# Designing a minibinder against tRNA(adenine(34)) deaminase

The target is a eukaryotic tRNA(adenine(34)) deaminase, an enzyme family that converts adenosine to inosine at the wobble position of tRNA. The sequence used may be one domain of the protein.

Target sequence: MSTQDDHIFYMDMAIEMAEEALAAQEVPVGCVFVRDGTVIAKGRNRTNELRNATRHAELEAIDAIISDPELTPPEKRGPKLLSDTILYVTVEPCIMCASALRQVGIKAVYYGCGNDRFGGCGSVLGVNENLPHPALSSYSAFAGLRREEAIMLLRRFYITENVNAPNPRSKANRVLKTEIAPPTPK

The site combines helix residues (L59, I95, M96, S99, A100, R102, Q103, K171, R174) with loop residues (N52, A53, T54, H56, C94, R117, F118, V124, L125, V127, N130 to H133, R169). It therefore offers nonpolar surface with several positively charged side chains around it.

The binder is a 67-residue minibinder.

Starting sequence: MSPKEYLREIIKNIKNYTPESAKKDVKIIEKMIKKLEENFDDDDDDDEEDLEEAYQIAHFLMFFFLN

Here is the predicted structure of the unmutated complex.
């Protein structure tokens, strides 16, 4: 059974993945999946790199697990695939990822800081344990592990995003575009 | 109803959802995504936010309600 020191060890690995995302100019979210004391996958945010809004750290790692025939032989696919697995992620899983985690039966989730905009483990919805499902087991999610470190990574990203966005001129151009280019319709 | 208002109404009413209503809304959101991508302006942060929100809500509905 994991101790608090083990939880911190694995969250620090998730933080390392988030730092990789930050260096790649991605939202700094990182994660590790741990089965029986063994890290079976790591992930980081790649939504800008892959130009795909679904490429969150959790889904990157889940896809890697499912794609590995040693971790996921065909007979193990399904709602209990990760029933022996703990997720450590720097930011609260979004509603999409919280749902995917329920589909694979995650044992438990430990996260750093909340996700006020899209959080699926309490902030926006409790997809993990407060939304009933006839077949899929609920799971517990525990906030606060390395919370301050996770927040500081996000702050560093949003300070630098004005320069490093896919279109780095966009903040200055937004003001001038409103005056020069046609208004963007809703 | 704007894309943001529509998507927020889904979240507001989620406890009343069924596989049938989720399937209907996924189809609507898929059309919304296609339209947003056709008119996407890299310089418009609202377009990027709308796409992100639409993708996340559509995949949430698919993962949670549709197997």
């Amino acid at each position: 059974m994991s101790t608090q020191d083990d939880h911190i060890f694995y969250m620090d690995m998730a933080i390392e993945m988030a730092e990789e995302a930050l260096a790649a100019q991605e939202v700094p979210v990182g994660c590790v999946f741990v089965r029986d004391g063994t890290v079976i996958a790591k992930g980081r945010n790649r939504t800008n790199e892959l130009r795909n809004a679904t490429r969150h750290a959790e889904l990157e790692a889940i896809d890697a697990i499912i794609s590995d025939p040693e971790l996921t032989p065909p007979e193990k696919r399904g709602p209990k695939l990760l029933s022996d697995t703990i997720l450590y992620v720097t930011v609260e899983p979004c509603i999409m990822c919280a749902s995917a985690l329920r589909q694979v039966g995650i044992k438990a989730v430990y996260y750093g800081c909340g996700n006020d905009r899209f959080g699926g483990c309490g902030s926006v919805l409790g997809v993990n344990e407060n939304l009933p499902h006839p077949a899929l087991s609920s799971y517990s999610a525990f906030a606060g592990l390395r919370r301050e470190e996770a927040i500081m990574l996000l702050r560093r990203f949003y300070i630098t995003e004005n320069v490093n966005a896919p279109n780095p001129r966009s903040k200055a151009n937004r003001v001038l575009k409103t005056e020069i280019a046609p208004p963007t319709p809703k | 109803m704007s894309p943001k208002e529509y998507l927020r109404e889904i979240i507001k009413n989620i406890k009343n959802y069924t596989p049938e209503s989720a399937k209907k809304d996924v189809k609507i959101i898929e059309k919304m995504i296609k339209k947003l991508e056709e008119n996407f302006d890299d310089d418009d942060d609202d377009d990027e936010e709308d796409l992100e929100e639409a993708y996340q809500i559509a995949h949430f509905l698919m993962f949670f309600f549709l197997n």

In its modelled complex, binder helix 3 supplies most of the contacts, notably through F60, F63 and F64, while I11, I14 and K15 of helix 1 add a second edge. All structures and outcomes here are computed, not measured, and could be mistaken. Each mutant is compared with the parent, the best design so far.

## 1. F63L/F64Y

What happens when two neighbouring aromatics near the end of binder helix 3 change together, F63 to leucine and F64 to tyrosine?

Result: The modelled interface deteriorates, and the parent stays. L63 keeps F63's packing on target M96, S99 and A100 and its backbone H-bond to Q103. Y64 still packs on V127, L131 and H133, and it gains H-bonds to R102 and to the backbone of L131 and P132. Elsewhere, the pose shifts and K15 loses its H-bond to the backbone of N130. The new polar contacts evidently don't compensate, and the pair leaves the responsible swap unknown.

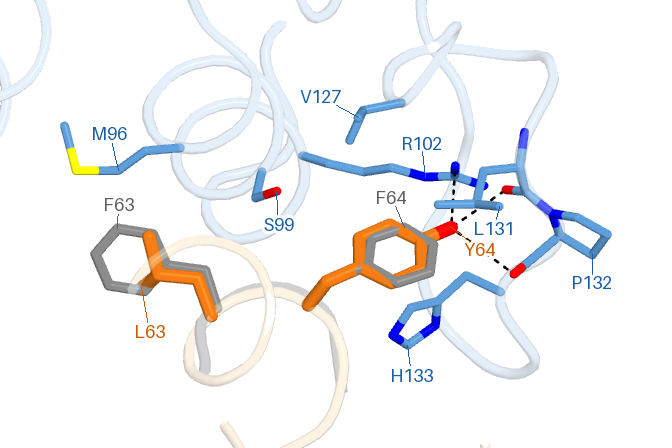
F63L and F64Y, with the old side chains in gray, the new ones in orange and target residues M96, S99, R102, V127, L131, P132 and H133 in blue. These views use one predicted model apiece and draw its polar contacts as dashes; only those that persist from model to model count as bonds in the text.

## 2. I14F/E49D

Can helix 1 take a larger side chain at I14 while E49, early in helix 3, is shortened to aspartate?

Result: There is a predicted loss, so the parent is unchanged. I14 packs on target L125 and L131, but F14 reaches only L131, and K15 again loses its bond to N130. D49 does better than E49, which hardly meets R117: it forms salt bridges with R117 and R169. One possible reason for the loss is that the bulkier phenylalanine fits this edge poorly.

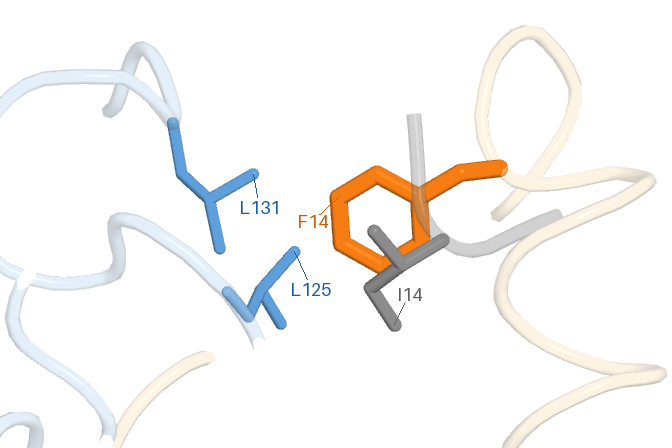
I14F beside target residues L125 and L131.

## 3. E48A/H59Q

Do E48, early in helix 3, and H59, in its middle, matter as they are? This mutant puts alanine at 48 and glutamine at 59.

Result: Computed binding is about level, and the parent stays. Neither E48 nor A48 has a lasting target contact. Q59 packs on T54 and M96 just as H59 does, though the pose shifts. Glutamine is also polar and mid-sized, which may be why it substitutes without visible cost.

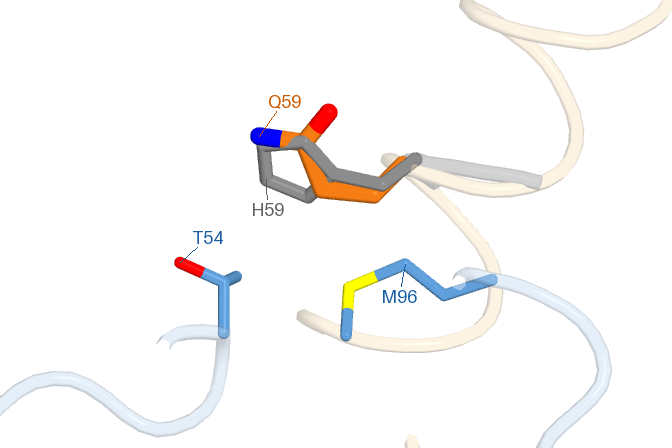
H59Q beside target residues T54 and M96.

## 4. D45W/E48L

What if two acidic residues at the start of helix 3 become large and nonpolar, tryptophan at 45 and leucine at 48?

Result: Predicted affinity is far lower, and the parent remains. In the parent, neither D45 nor E48 holds a steady target contact. The mutant has no reliable modelled pose, so its new contacts can't be read. Exchanging two negative charges for greasy bulk near a basic part of the target may be what unsettles it.

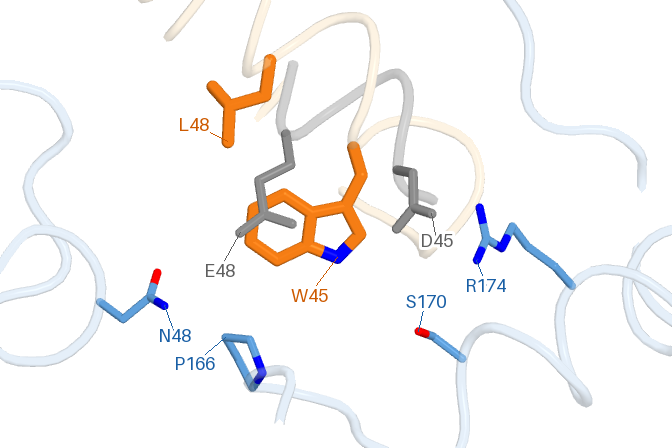
D45W and E48L laid onto the earlier design's pose, near target residues N48, P166, S170 and R174.

## 5. I11A/D44I

How much side chain does helix 1 need at position 11? Here I11 shrinks to alanine, and D44, in the loop before helix 3, becomes isoleucine.

Result: The predicted effect is close to nil, and the parent is kept. A11 still packs on L125, as I11 does, while position 44 has no steady contact before or after. The pose shifts: L7 now packs on I95, F118 and V124, but K15 loses its bond to N130 and E52 its packing on F118. The nonpolar contact from L7 may offset the smaller side chain at 11.

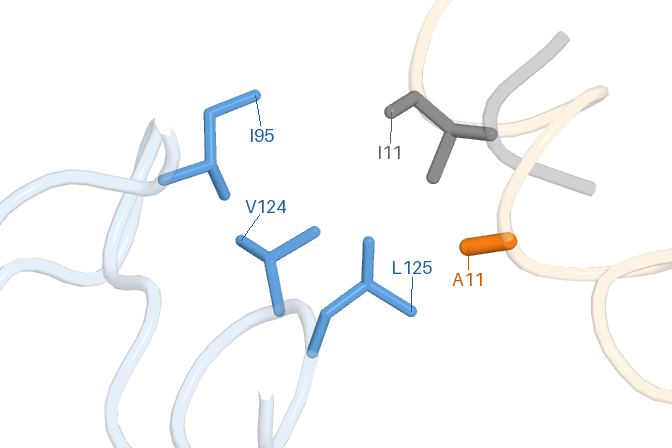
I11A beside target residues I95, V124 and L125.

## 6. I11R/F60Y

Would polar groups serve at I11 in helix 1 and F60 in helix 3? The swaps bring in arginine and tyrosine.

Result: Computed binding goes down sharply, and the parent stays. In the parent, I11 packs on L125, and F60 on I95, L125, V127 and L131. The mutant yields no dependable pose in which to follow either residue. All of those target side chains are nonpolar, so a charge at 11, a hydroxyl at 60, or both may be poorly suited to them.

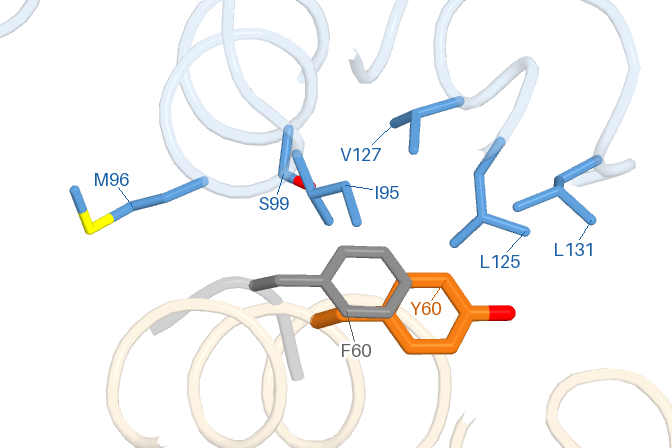
F60Y beside target residues I95, M96, S99, L125, V127 and L131.

## 7. D47P/E53P

Can helix 3 accommodate proline at positions 47 and 53?

Result: The modelled interface deteriorates severely, and the parent is untouched. D47 has no steady target contact to lose, and E53 packs only on F118, yet the mutant no longer gives a trustworthy pose. Proline disrupts helices, so the likelier damage is to the binder's own shape.

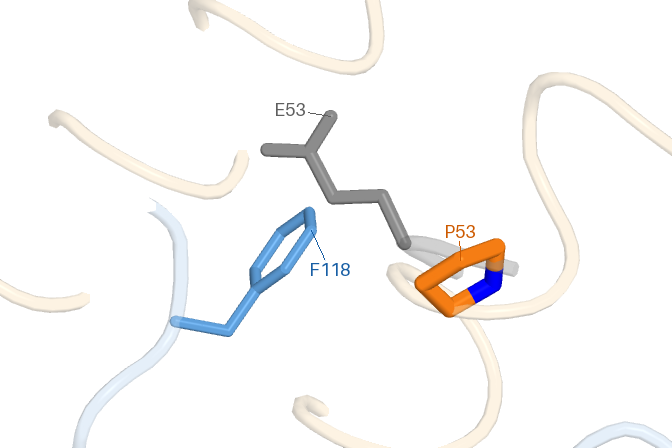
E53P beside target residue F118.

## 8. E49D/Q56I

What does helix 3 do with a shorter acid at 49 and a nonpolar isoleucine in place of Q56?

Result: Predicted affinity is higher, and this mutant becomes the parent, carrying both swaps forward. E49 scarcely meets R117, whereas D49 forms a salt bridge with it and a backbone H-bond to it. Q56 has an H-bond to H56 and packs on C94 and F118; I56 gives up H56 and C94, keeps F118 and adds I95 and M96. Nonpolar contact may be worth more here than the H-bond, but the two swaps aren't separated.

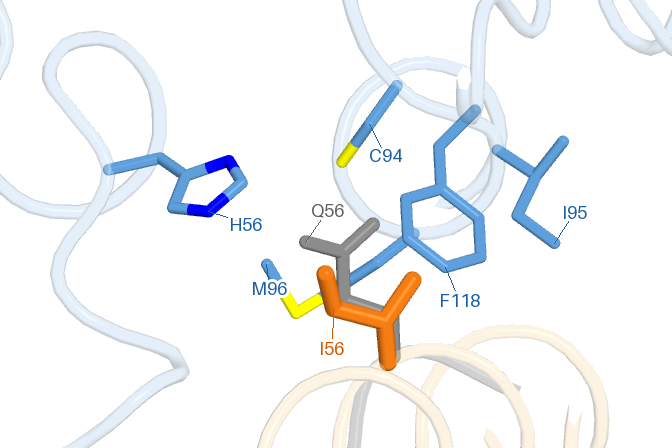
Q56I beside target residues H56, C94, I95, M96 and F118.

## 9. D49N/F63V

Does the new parent depend on the charge at D49 and the aromatic ring at F63? Asparagine and valine replace them in helix 3.

Result: No clear change is predicted, so the parent stands. D49's salt bridge and backbone H-bond to R117 give way to slight contact from N49. F63 packs on L59, M96, S99 and A100; V63 keeps only S99 and A100, plus the backbone H-bond to Q103. Y55 also loses A53. The contacts look poorer, and they don't explain why the outcome holds level.

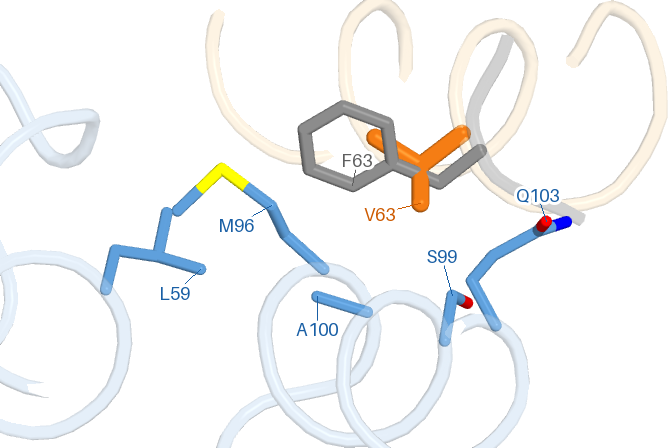
F63V beside target residues L59, M96, S99, A100 and Q103.

## 10. E48A/Y55M

What if helix 3 loses the acid at E48 and trades the aromatic Y55 for methionine?

Result: There is a predicted gain, and this mutant is the new parent, with A48 and M55 added to D49 and I56. E48 has a salt bridge with R169 in the previous parent, and A48 has no steady contact. Y55 packs on A53, while M55 packs on both A53 and T54. Methionine's flexible, nonpolar side chain may suit this small loop surface, though the pair doesn't show which swap helps.

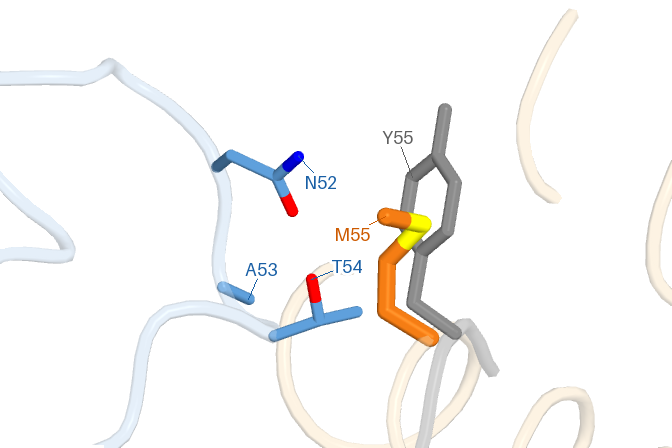
Y55M beside target residues N52, A53 and T54.

## 11. D44S/F64Y

Does tyrosine at 64, near the end of helix 3, behave differently in this parent? It comes with D44S in the preceding loop.

Result: Computed binding barely moves, and the parent stays. Position 44 touches nothing steadily in either design. F64 packs on S99, R102, V127, L131 and H133, with a backbone H-bond to H133. Y64 keeps nearly all of this, exchanging its packing on R102 for an H-bond and adding H-bonds to the backbone of L131 and P132. The added polar contacts may simply balance the cost of burying a hydroxyl.

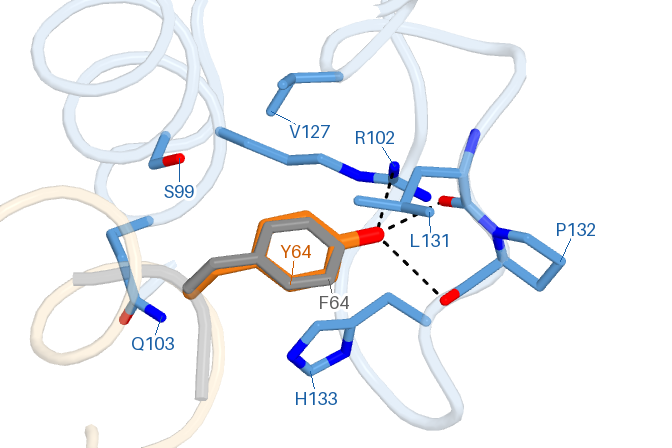
F64Y beside target residues S99, R102, Q103, V127, L131, P132 and H133.

## 12. D46E/F64W

Is there room for a larger aromatic at 64? Tryptophan goes in there, while D46, at the start of helix 3, becomes glutamate.

Result: The predicted effect is strongly negative, and the parent is retained. Position 46 has no steady contact with either acid. W64 reproduces every contact listed for F64, including the backbone H-bond to H133, but the pose shifts. Tryptophan's extra size may force that shift; the contact pattern alone wouldn't reveal a problem.

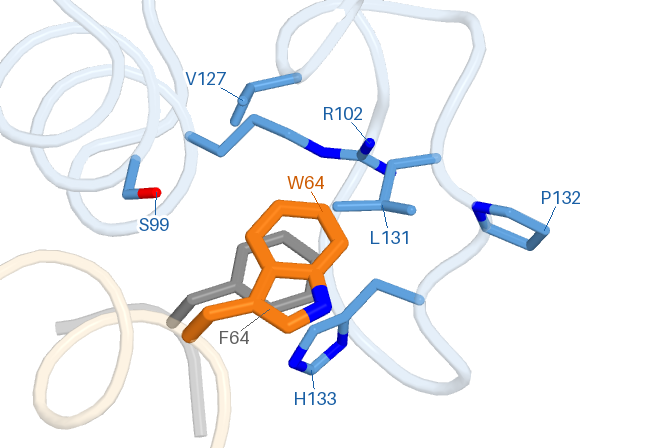
F64W beside target residues S99, R102, V127, L131, P132 and H133.

## 13. E53S/F64Y

How does tyrosine at 64 fare when E53, also in helix 3, becomes serine?

Result: Predicted affinity is lower, and the parent stays. S53 still packs on F118, as E53 does, and Y64 makes the same exchange of contacts as in mutant 11. D45 gains a salt bridge with R169, but D49 loses its packing on R117 and its backbone H-bond to it. Removing E53's negative charge near basic R117 may contribute, although the pairing prevents a firm assignment.

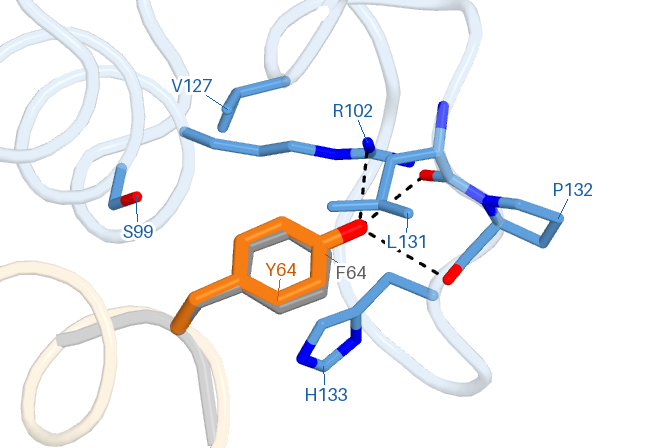
F64Y beside target residues S99, R102, V127, L131, P132 and H133.

## 14. S21T/L51D

Can residues away from the target matter? S21 in helix 2 becomes threonine, and L51 in helix 3 becomes aspartate.

Result: Computed binding drops steeply, and the parent is kept. Neither position has a steady target contact before or after, yet the pose shifts. Binder F40 gains packing on target R51, D46 a salt bridge with R169, and F60 packing on M96. Against that, I14 loses L125, and F64 loses S99 and R102. L51 may help hold the binder's own helices together, where a charge would be unwelcome.

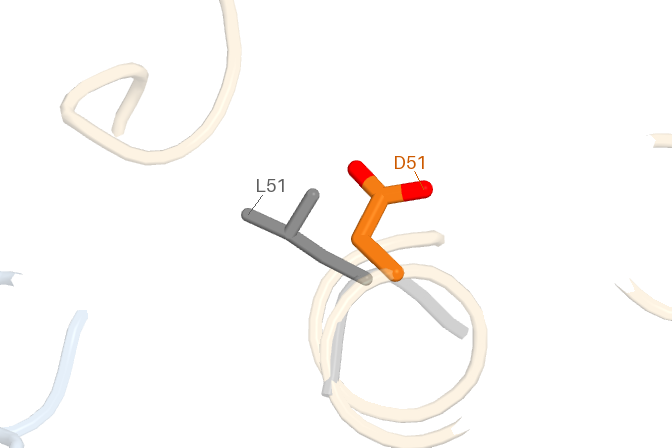
L51D, with no target residue close enough to be drawn.

## 15. I11L/F40M

Does the exact nonpolar shape matter at I11 in helix 1, or at F40 in the loop before helix 3? Leucine and methionine take their places.

Result: The modelled interface is essentially unchanged, and the parent stays. I11 packs on L125; L11 packs on I95 instead. Position 40 has no steady contact either way. Both target residues are nonpolar, so one greasy contact may stand in for the other.

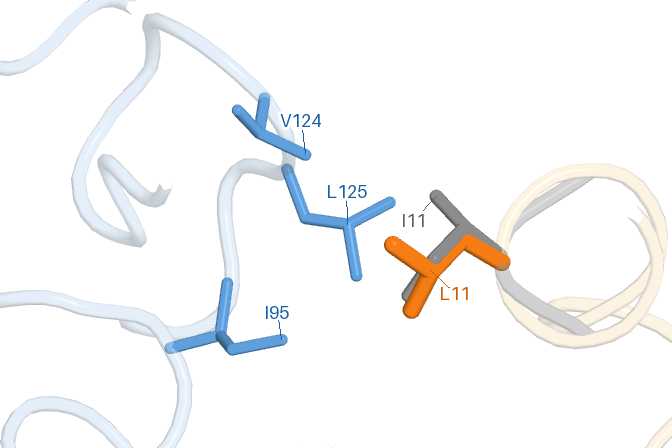
I11L beside target residues I95, V124 and L125.

## 16. D45M/F64S

What follows when F64 shrinks to serine and D45, at the other end of helix 3, becomes methionine?

Result: There is a large predicted loss, and the parent remains. M45 still packs on K171, as D45 does. F64's broad packing and backbone H-bond to H133 disappear, leaving S64 one H-bond to S99. The pose shifts; L7 gains I95, E53 a salt bridge with R117, and F65 packing on L131, while I11 loses L125 and F63 loses L59. A small polar side chain probably can't fill the space left by phenylalanine.

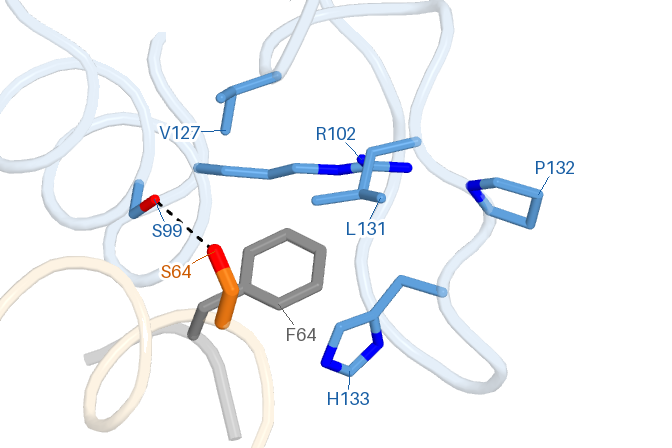
F64S beside target residues S99, R102, V127, L131, P132 and H133.

## 17. D43E/F64W

Does tryptophan at 64 fare differently beside D43E, a longer acid in the loop before helix 3?

Result: Predicted affinity falls heavily, and the parent stands. D43's faint contact with R169 vanishes in E43. W64 keeps R102, V127, L131, H133 and the backbone H-bond, but loses S99, and the pose shifts. As in mutant 12, tryptophan may be too large for this spot.

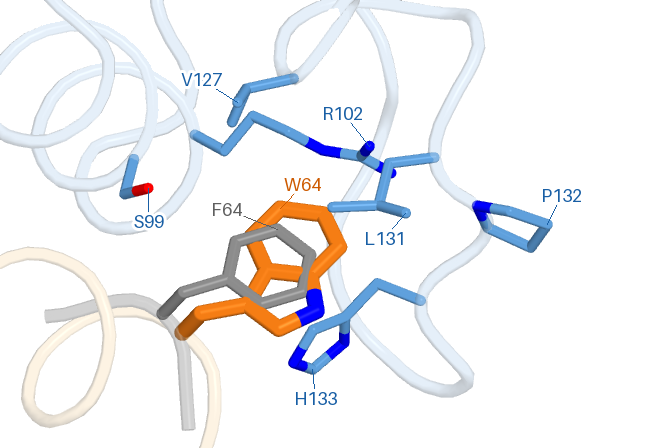
F64W beside target residues S99, R102, V127, L131, P132 and H133.

## The best design

The best design is mutant 10, which differs from the start by E48A, E49D, Y55M and Q56I. It is predicted to bind far better than the starting design, with a confidently modelled interface.

Final sequence: MSPKEYLREIIKNIKNYTPESAKKDVKIIEKMIKKLEENFDDDDDDDADDLEEAMIIAHFLMFFFLN

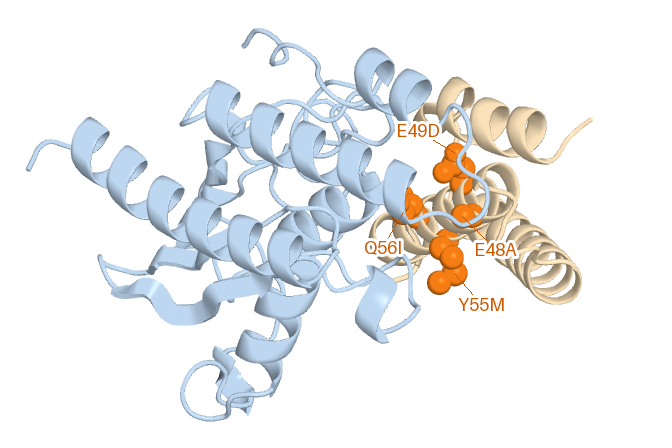
The whole final complex, with the target in pale blue, the binder in pale orange and the side chains that differ from the start as orange spheres.

## What this target wants from a binder

The predictions favor a nonpolar face on helix 3. F60 meets I95, L125, V127 and L131, and F64 lies across S99, R102, V127, L131 and H133. At 64, phenylalanine is the safest choice: tyrosine comes out level or worse, and tryptophan and serine much worse, always alongside another swap. Position 63 tolerates valine in one pair, while leucine appears in a losing one. Isoleucine at 56 and methionine at 55 extend the nonpolar contact, each within a winning pair.

Around that face, the basic target residues favor acids. In the final model, D49 pairs with R117 and R174, and E52 with R117. Yet D49N costs nothing clear beside F63V, so this charge looks helpful rather than proven essential. E48 can become alanine.

On helix 1, position 11 accepts alanine or leucine, whereas arginine belongs to a failed pair; I14 is best left alone on present evidence. Also worth avoiding are prolines within helix 3, a charge at L51, and bulky nonpolar swaps at D45, though each of these warnings comes from paired swaps.